A binder for this site has to satisfy two kinds of chemistry at once. The target, a UPAR/Ly6 domain-containing protein from Ciona intestinalis, begins with a loop of aromatic and aliphatic residues that runs into prolines and arginines. Beside it, short strands mix nonpolar and positively charged side chains, with acidic groups nearby.

Target sequence: MYLNYFVRPPRRGLRCLVCYKARSHEECEATGTIKRCLRNEQQCATDIRTLNWGRKEITKYCKQEAACLNERKQNPVDCRNNGPNKLCRCCCGSDLCNMDATLCTGSI

The starting design, a helical minibinder of 77 residues: LSFREKTLRYIRLYGPVNPRYADRYLRRADRLARAVRRGRRARVQRAGAALARLLRRYEGLDDEDIYDILMFIVKNA

All structures and outcomes here are computed, and none has been tested by experiment. Each candidate is built on the current lead, initially the starting design, and compared with it. Substitutions are always in the binder, and target residues are identified as such.

## Candidate 1: Leu13 and Glu64

Tryptophan goes in place of Leu13, which packs on target Ile34 and shares a backbone hydrogen bond with it. Tyrosine goes in place of Glu64, which lies against target Pro9 and Arg11 and forms a salt bridge with target Arg36, but sits near the like charge of target Asp95. The pair is predicted to be strongly deleterious. No reliable pose emerges, leaving the cause open.

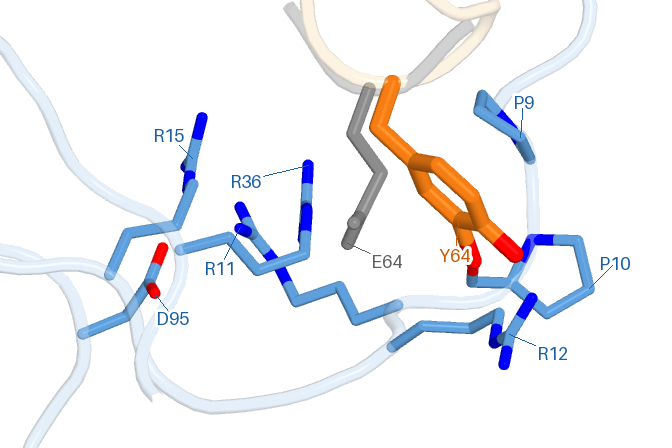
Tyrosine in place of Glu64 near target Arg11, Arg15, Arg36 and Asp95, with the old side chain gray, the new one orange and target residues blue. These views use one predicted model apiece and draw its polar contacts as dashes; the discussion ignores those that don't recur across predictions.

## Candidate 2: Arg41 and Val44

Arg41 hydrogen-bonds to the backbone of target Asn4 and rests on target Tyr5, while Val44 touches target Tyr5 and Phe6. With methionine in place of Arg41 and phenylalanine in place of Val44, the design ranks far worse and cannot be placed confidently. Methionine cannot donate arginine's hydrogen bond, and the new ring may crowd the loop.

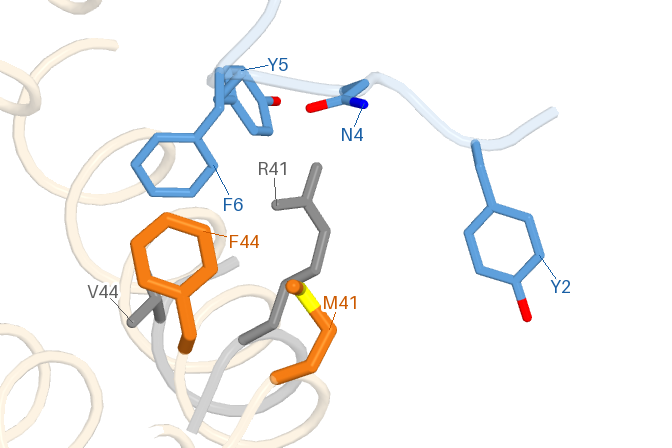
Methionine at 41 and phenylalanine at 44 beside target Asn4, Tyr5 and Phe6.

## Candidate 3: Val44 and Gln45

Here alanine stands in place of Val44, and arginine in place of Gln45, which hydrogen-bonds to the backbone of target Tyr5. The result is predicted to be neutral, so the lead stays. Arginine keeps that bond. Alanine loses target Phe6, but binder Leu32 picks it up, perhaps compensating.

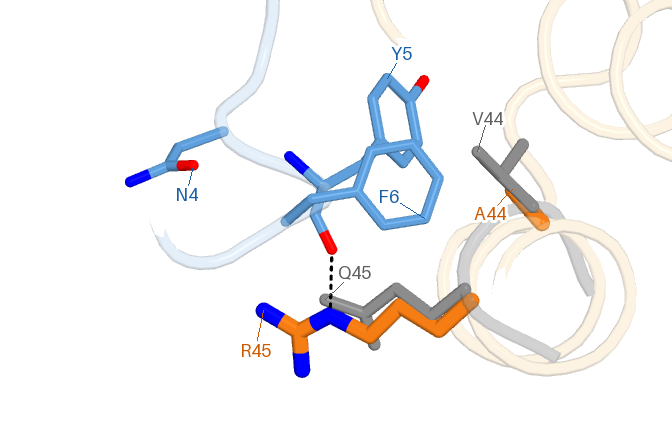
Alanine at 44 and arginine at 45 with target Asn4, Tyr5 and Phe6.

## Candidate 4: Glu64 and Asp68

This candidate has tyrosine in place of Glu64 and threonine in place of Asp68. Both acids pair with target arginines (Arg36 and Arg15, respectively), and both lie near target Asp95. It scores above the starting design and becomes the current lead.

Tyr64 packs along target Arg8, Pro9, Arg11 and Arg15, and hydrogen-bonds to the target's Arg8 and Asp95. Thr68 hydrogen-bonds to target Arg15, and binder Asp65 takes up a salt bridge with target Arg36. The pair probably relieves repulsion while keeping the arginines engaged.

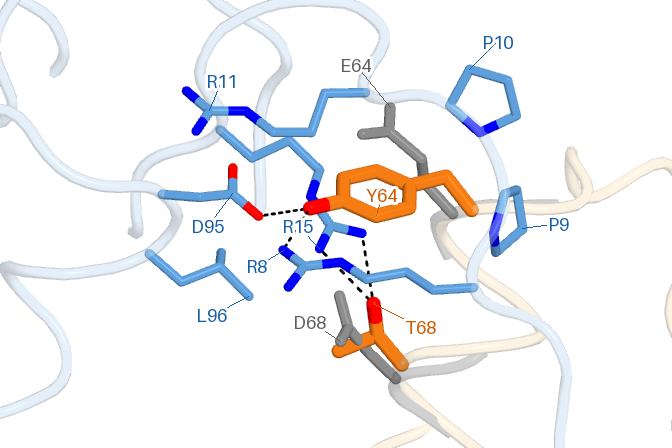
Tyrosine at 64 and threonine at 68 among target Arg8, Pro9, Arg11, Arg15 and Asp95.

## Candidate 5: Leu13, Tyr14 and Leu32

Phenylalanine goes in place of Leu13 and histidine in place of Tyr14, both of which cover target Ile34. Isoleucine goes in place of Leu32, which grazes target Phe6. The trio is predicted to destabilize the complex severely, and its pose is uncertain. Histidine may be too polar for this patch, though any of the three could be responsible.

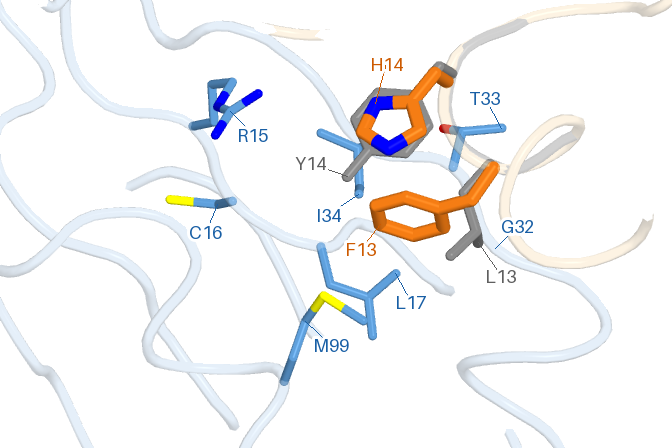
Phenylalanine at 13 and histidine at 14, overlaid on the earlier pose near target Thr33, Ile34 and Met99.

## Candidate 6: Arg41, Gln45 and Asp65

Alanine in place of Arg41 and leucine in place of Gln45 alter side chains that bond to the target loop's backbone. Lysine in place of Asp65 alters a partner of target Arg15 and Arg36. The candidate scores far below the lead, without a dependable pose. Lost hydrogen bonds and a positive charge facing arginines are both plausible causes.

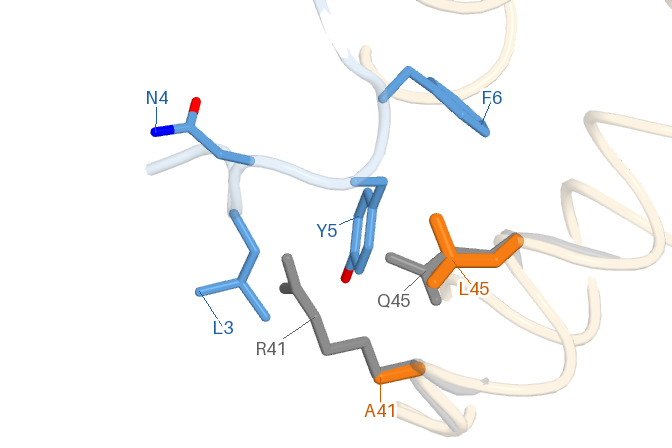
Alanine at 41 and leucine at 45, overlaid on the earlier pose by target Asn4, Tyr5 and Phe6.

## Candidate 7: Lys6, Arg41 and Lys75

The substitutions are arginine in place of Lys6, which has no regular target contact, glycine in place of Arg41, and alanine in place of Lys75, which touches target Tyr2. This ranks far worse. None of the new residues holds the target steadily, and binder Val44, Gln45 and Val74 lose their contacts with target Tyr5. The loop seems to shift, perhaps because Arg41 no longer anchors it.

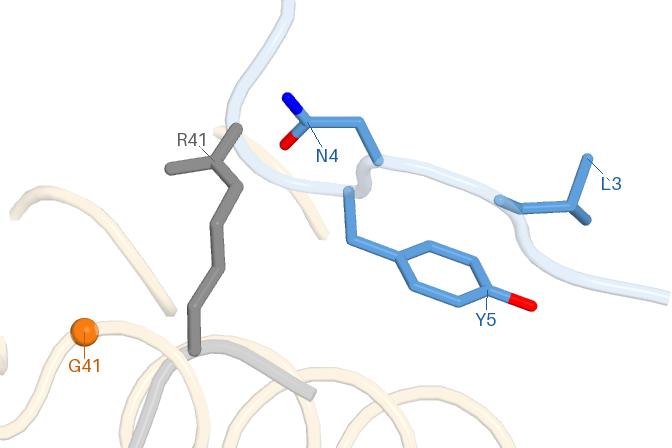
Glycine in place of Arg41 next to target Leu3, Asn4 and Tyr5.

## Candidate 8: Arg9 and Met71

Binder Arg9 lies on target Ala30, and Met71 on target Phe6. Glutamate in place of Arg9 with alanine in place of Met71 is predicted to be highly deleterious. There is no trustworthy pose, but glutamate might be repelled by the target's Glu26 and Glu29, and alanine offers little packing surface.

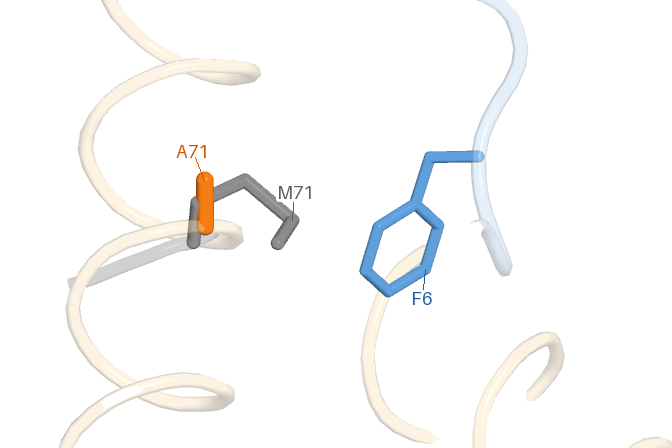
Alanine in place of Met71 beside target Phe6.

## Candidate 9: Leu13 and Val44

Tryptophan in place of Leu13, over target Ile34, is combined with alanine in place of Val44, against target Tyr5 and Phe6. The design scores below the lead. Trp13 adds a hydrogen bond to the backbone of target Glu29 and reaches target Met99, but both position 44 and binder Met71 lose target Phe6. Looser packing there may outweigh the gains.

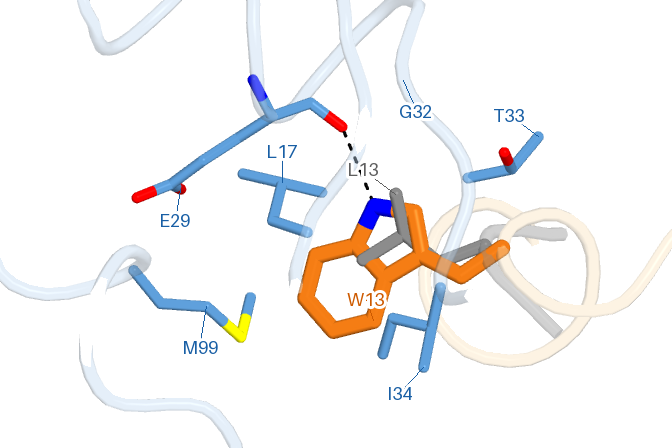
Tryptophan in place of Leu13 among target Glu29, Ile34 and Met99.

## Candidate 10: Arg41, Gly48 and Met71

Methionine goes in place of Arg41, at target Asn4 and Tyr5. Phenylalanine goes in place of Gly48 and isoleucine in place of Met71, which respectively skim and pack against target Phe6. The candidate ranks much worse and has no convincing pose. Besides the missing arginine, there may be no room for a ring where glycine was.

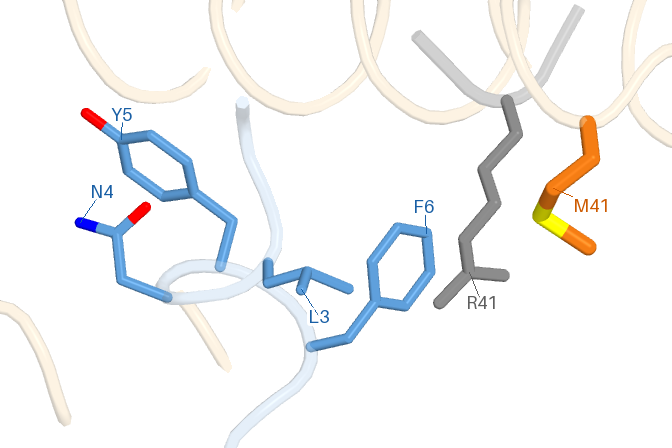
Methionine in place of Arg41 alongside target Leu3, Asn4, Tyr5 and Phe6.

## Candidate 11: Val36 and Tyr67

Val36 only brushes target Tyr5, whereas Tyr67 lies along the target from Phe6 to Pro9. Leucine in place of Val36 plus alanine in place of Tyr67 is predicted to destabilize the complex greatly. The pose is unresolved, and losing the broad tyrosine surface is the likelier cause.

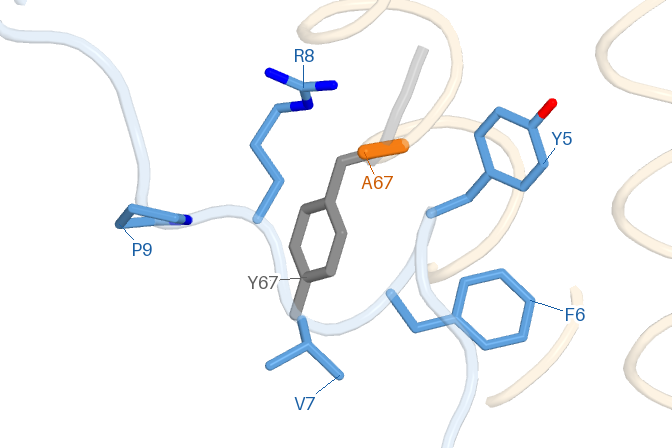
Alanine in place of Tyr67 facing target Phe6, Val7, Arg8 and Pro9.

## Candidate 12: Leu13, Tyr14 and Met71

At target Ile34, tryptophan goes in place of Leu13 and phenylalanine in place of Tyr14. At target Phe6, glutamine goes in place of Met71. The set is predicted to be beneficial and becomes the current lead.

Trp13 packs on target Glu29, Ile34 and Met99 and hydrogen-bonds to the Glu29 backbone. Phe14 keeps target Ile34 covered, while Gln71 merely grazes target Asn4. Fuller coverage of the strand may explain the gain, but Trp13 also appears in candidates 1 and 9, so its value seems to depend on its companions.

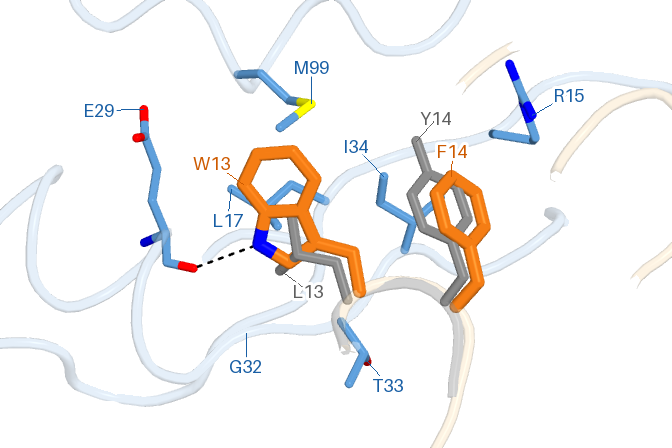
Tryptophan at 13 and phenylalanine at 14 around target Glu29, Ile34 and Met99.

## Candidate 13: Arg41 and Asp65

Leucine in place of Arg41 removes the bond to target Asn4, and tyrosine in place of Asp65 removes the charge paired with target Arg15 and Arg36. The design scores far below the lead, with no credible pose. Either lost polar anchor could account for this.

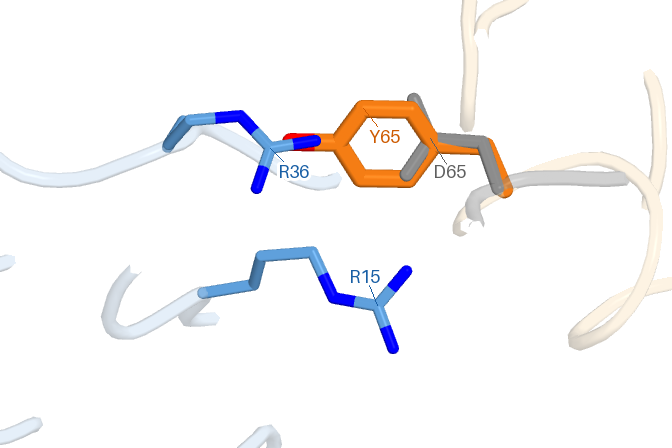
Tyrosine in place of Asp65, overlaid on the earlier pose near target Arg15 and Arg36.

## Candidate 14: Val44 and Lys75

Alanine goes in place of Val44, at target Tyr5 and Phe6, and isoleucine in place of Lys75, which has no stable contact in this lead. The candidate ranks about level and is not kept. Ile75 hardly reaches target Met1, and binder Leu32 and Val36 again appear to cover for the smaller alanine.

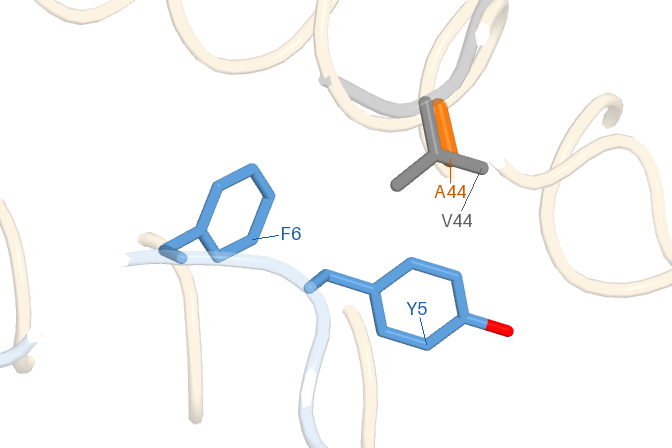
Alanine in place of Val44 by target Tyr5 and Phe6.

## Candidate 15: Leu32, Leu70 and Phe72

Phenylalanine goes in place of both Leu32, which skirts target Phe6, and Leu70, which packs on it. Tryptophan goes in place of Phe72, at the edge of target Leu96 and Met99. The effect is predicted to be neutral, and the lead is unchanged. All three rings gain nonpolar contacts, but binder Tyr67 loses target Phe6 and Val7, and Tyr64 loses its bond to target Asp95. The added bulk seems to trade one contact for another.

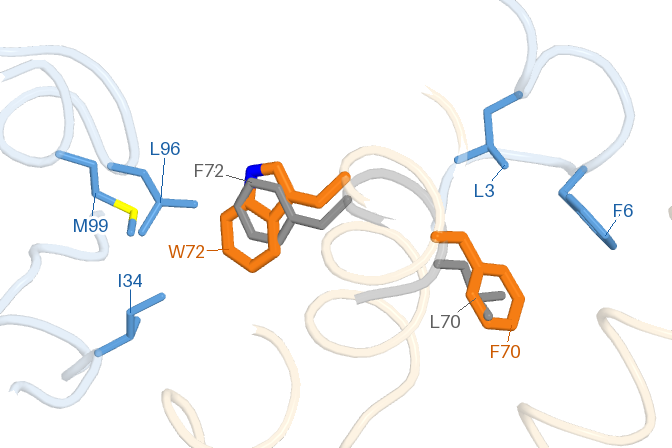
Phenylalanine at 70 and tryptophan at 72 with target Leu3, Phe6, Ile34, Leu96 and Met99.

## Candidate 16: Val36 and Asp63

Methionine goes in place of Val36, which scarcely meets target Tyr5, and proline in place of Asp63, which touches target Pro9. Together they are predicted to stabilize the complex, making this the current lead.

Met36 packs on target Tyr5, and Pro63 stays on target Pro9. Binder Gln71 and Lys75 now engage the target's first residues, though Tyr64 loses its bond to target Asp95 and Val74 leaves target Tyr5. Methionine's reach probably helps, and proline may steady the start of the fourth helix.

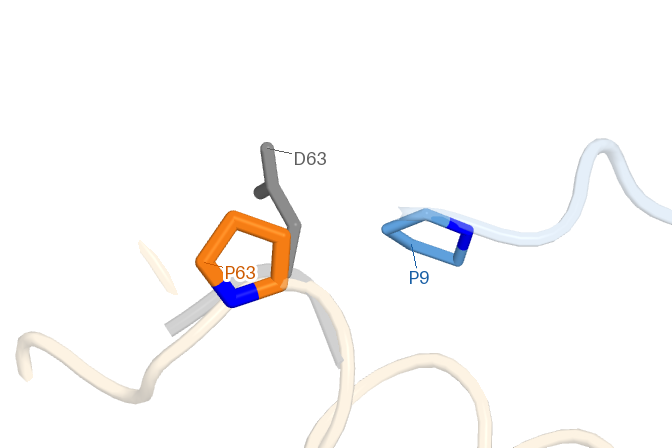
Proline in place of Asp63 against target Pro9.

## Candidate 17: Trp13 and Tyr64

Arginine goes in place of Trp13, which covers target Ile34 and Met99, and glutamate in place of Tyr64, which spans target Arg8, Pro9, Arg11 and Arg15. This ranks far worse, despite new salt bridges from Arg13 to target Glu29 and from Glu64 to target Arg11, Arg15 and Arg36. Glu64 again sits near target Asp95, and binder Arg9 loses its salt bridge with target Glu26. Charged groups are costly to strip of water and may be poor replacements for these rings.

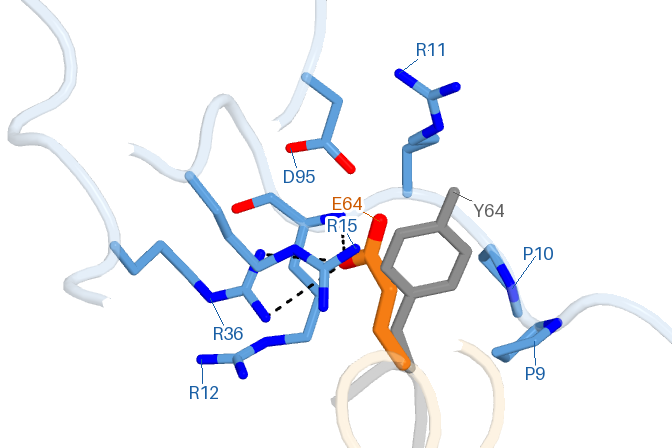
Glutamate in place of Tyr64 among target Arg11, Arg15, Arg36 and Asp95.

## What this target wants

The best design is candidate 16, which carries the substitutions of candidates 4, 12 and 16. It ranks far better than the start, and its interface is predicted with confidence.

Its sequence: LSFREKTLRYIRWFGPVNPRYADRYLRRADRLARAMRRGRRARVQRAGAALARLLRRYEGLDPYDIYTILQFIVKNA

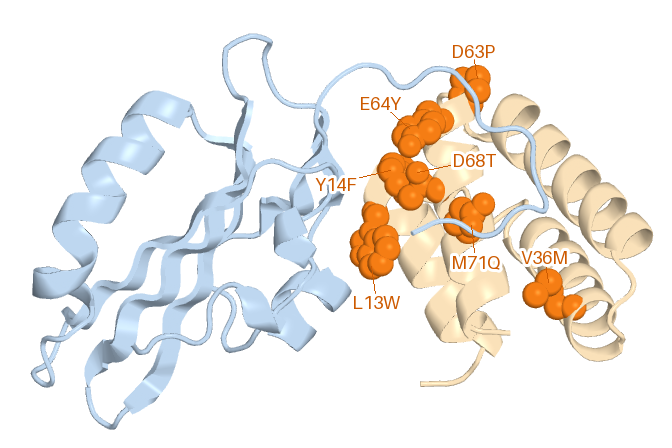
The whole final complex, with the target pale blue, the binder pale orange and side chains that differ from the start as orange spheres.

No substitution was tested alone, so the lessons for individual positions are inferences. Along the target's opening loop, the predictions favor binder Arg41 and a hydrogen-bond donor at 45 to hold the backbone, with Met36, Val44, Tyr67 and Leu70 packing around target Tyr5 and Phe6. Every candidate lacking Arg41 ranks far worse. Position 44 can accept alanine in some settings, while extra rings near target Phe6 bring no predicted gain.

Over target Ile34, the predictions favor Trp13 together with Phe14, in a design that also has Gln71, with binder Arg9 facing the nearby target glutamates. At the target's arginine cluster, they favor acids at binder positions 62 and 65, proline at 63, and uncharged Tyr64 and Thr68 near target Asp95. They argue against crowding acids beside that aspartate, stripping away the ring of Tyr67, and exchanging well-packed aromatics for salt bridges.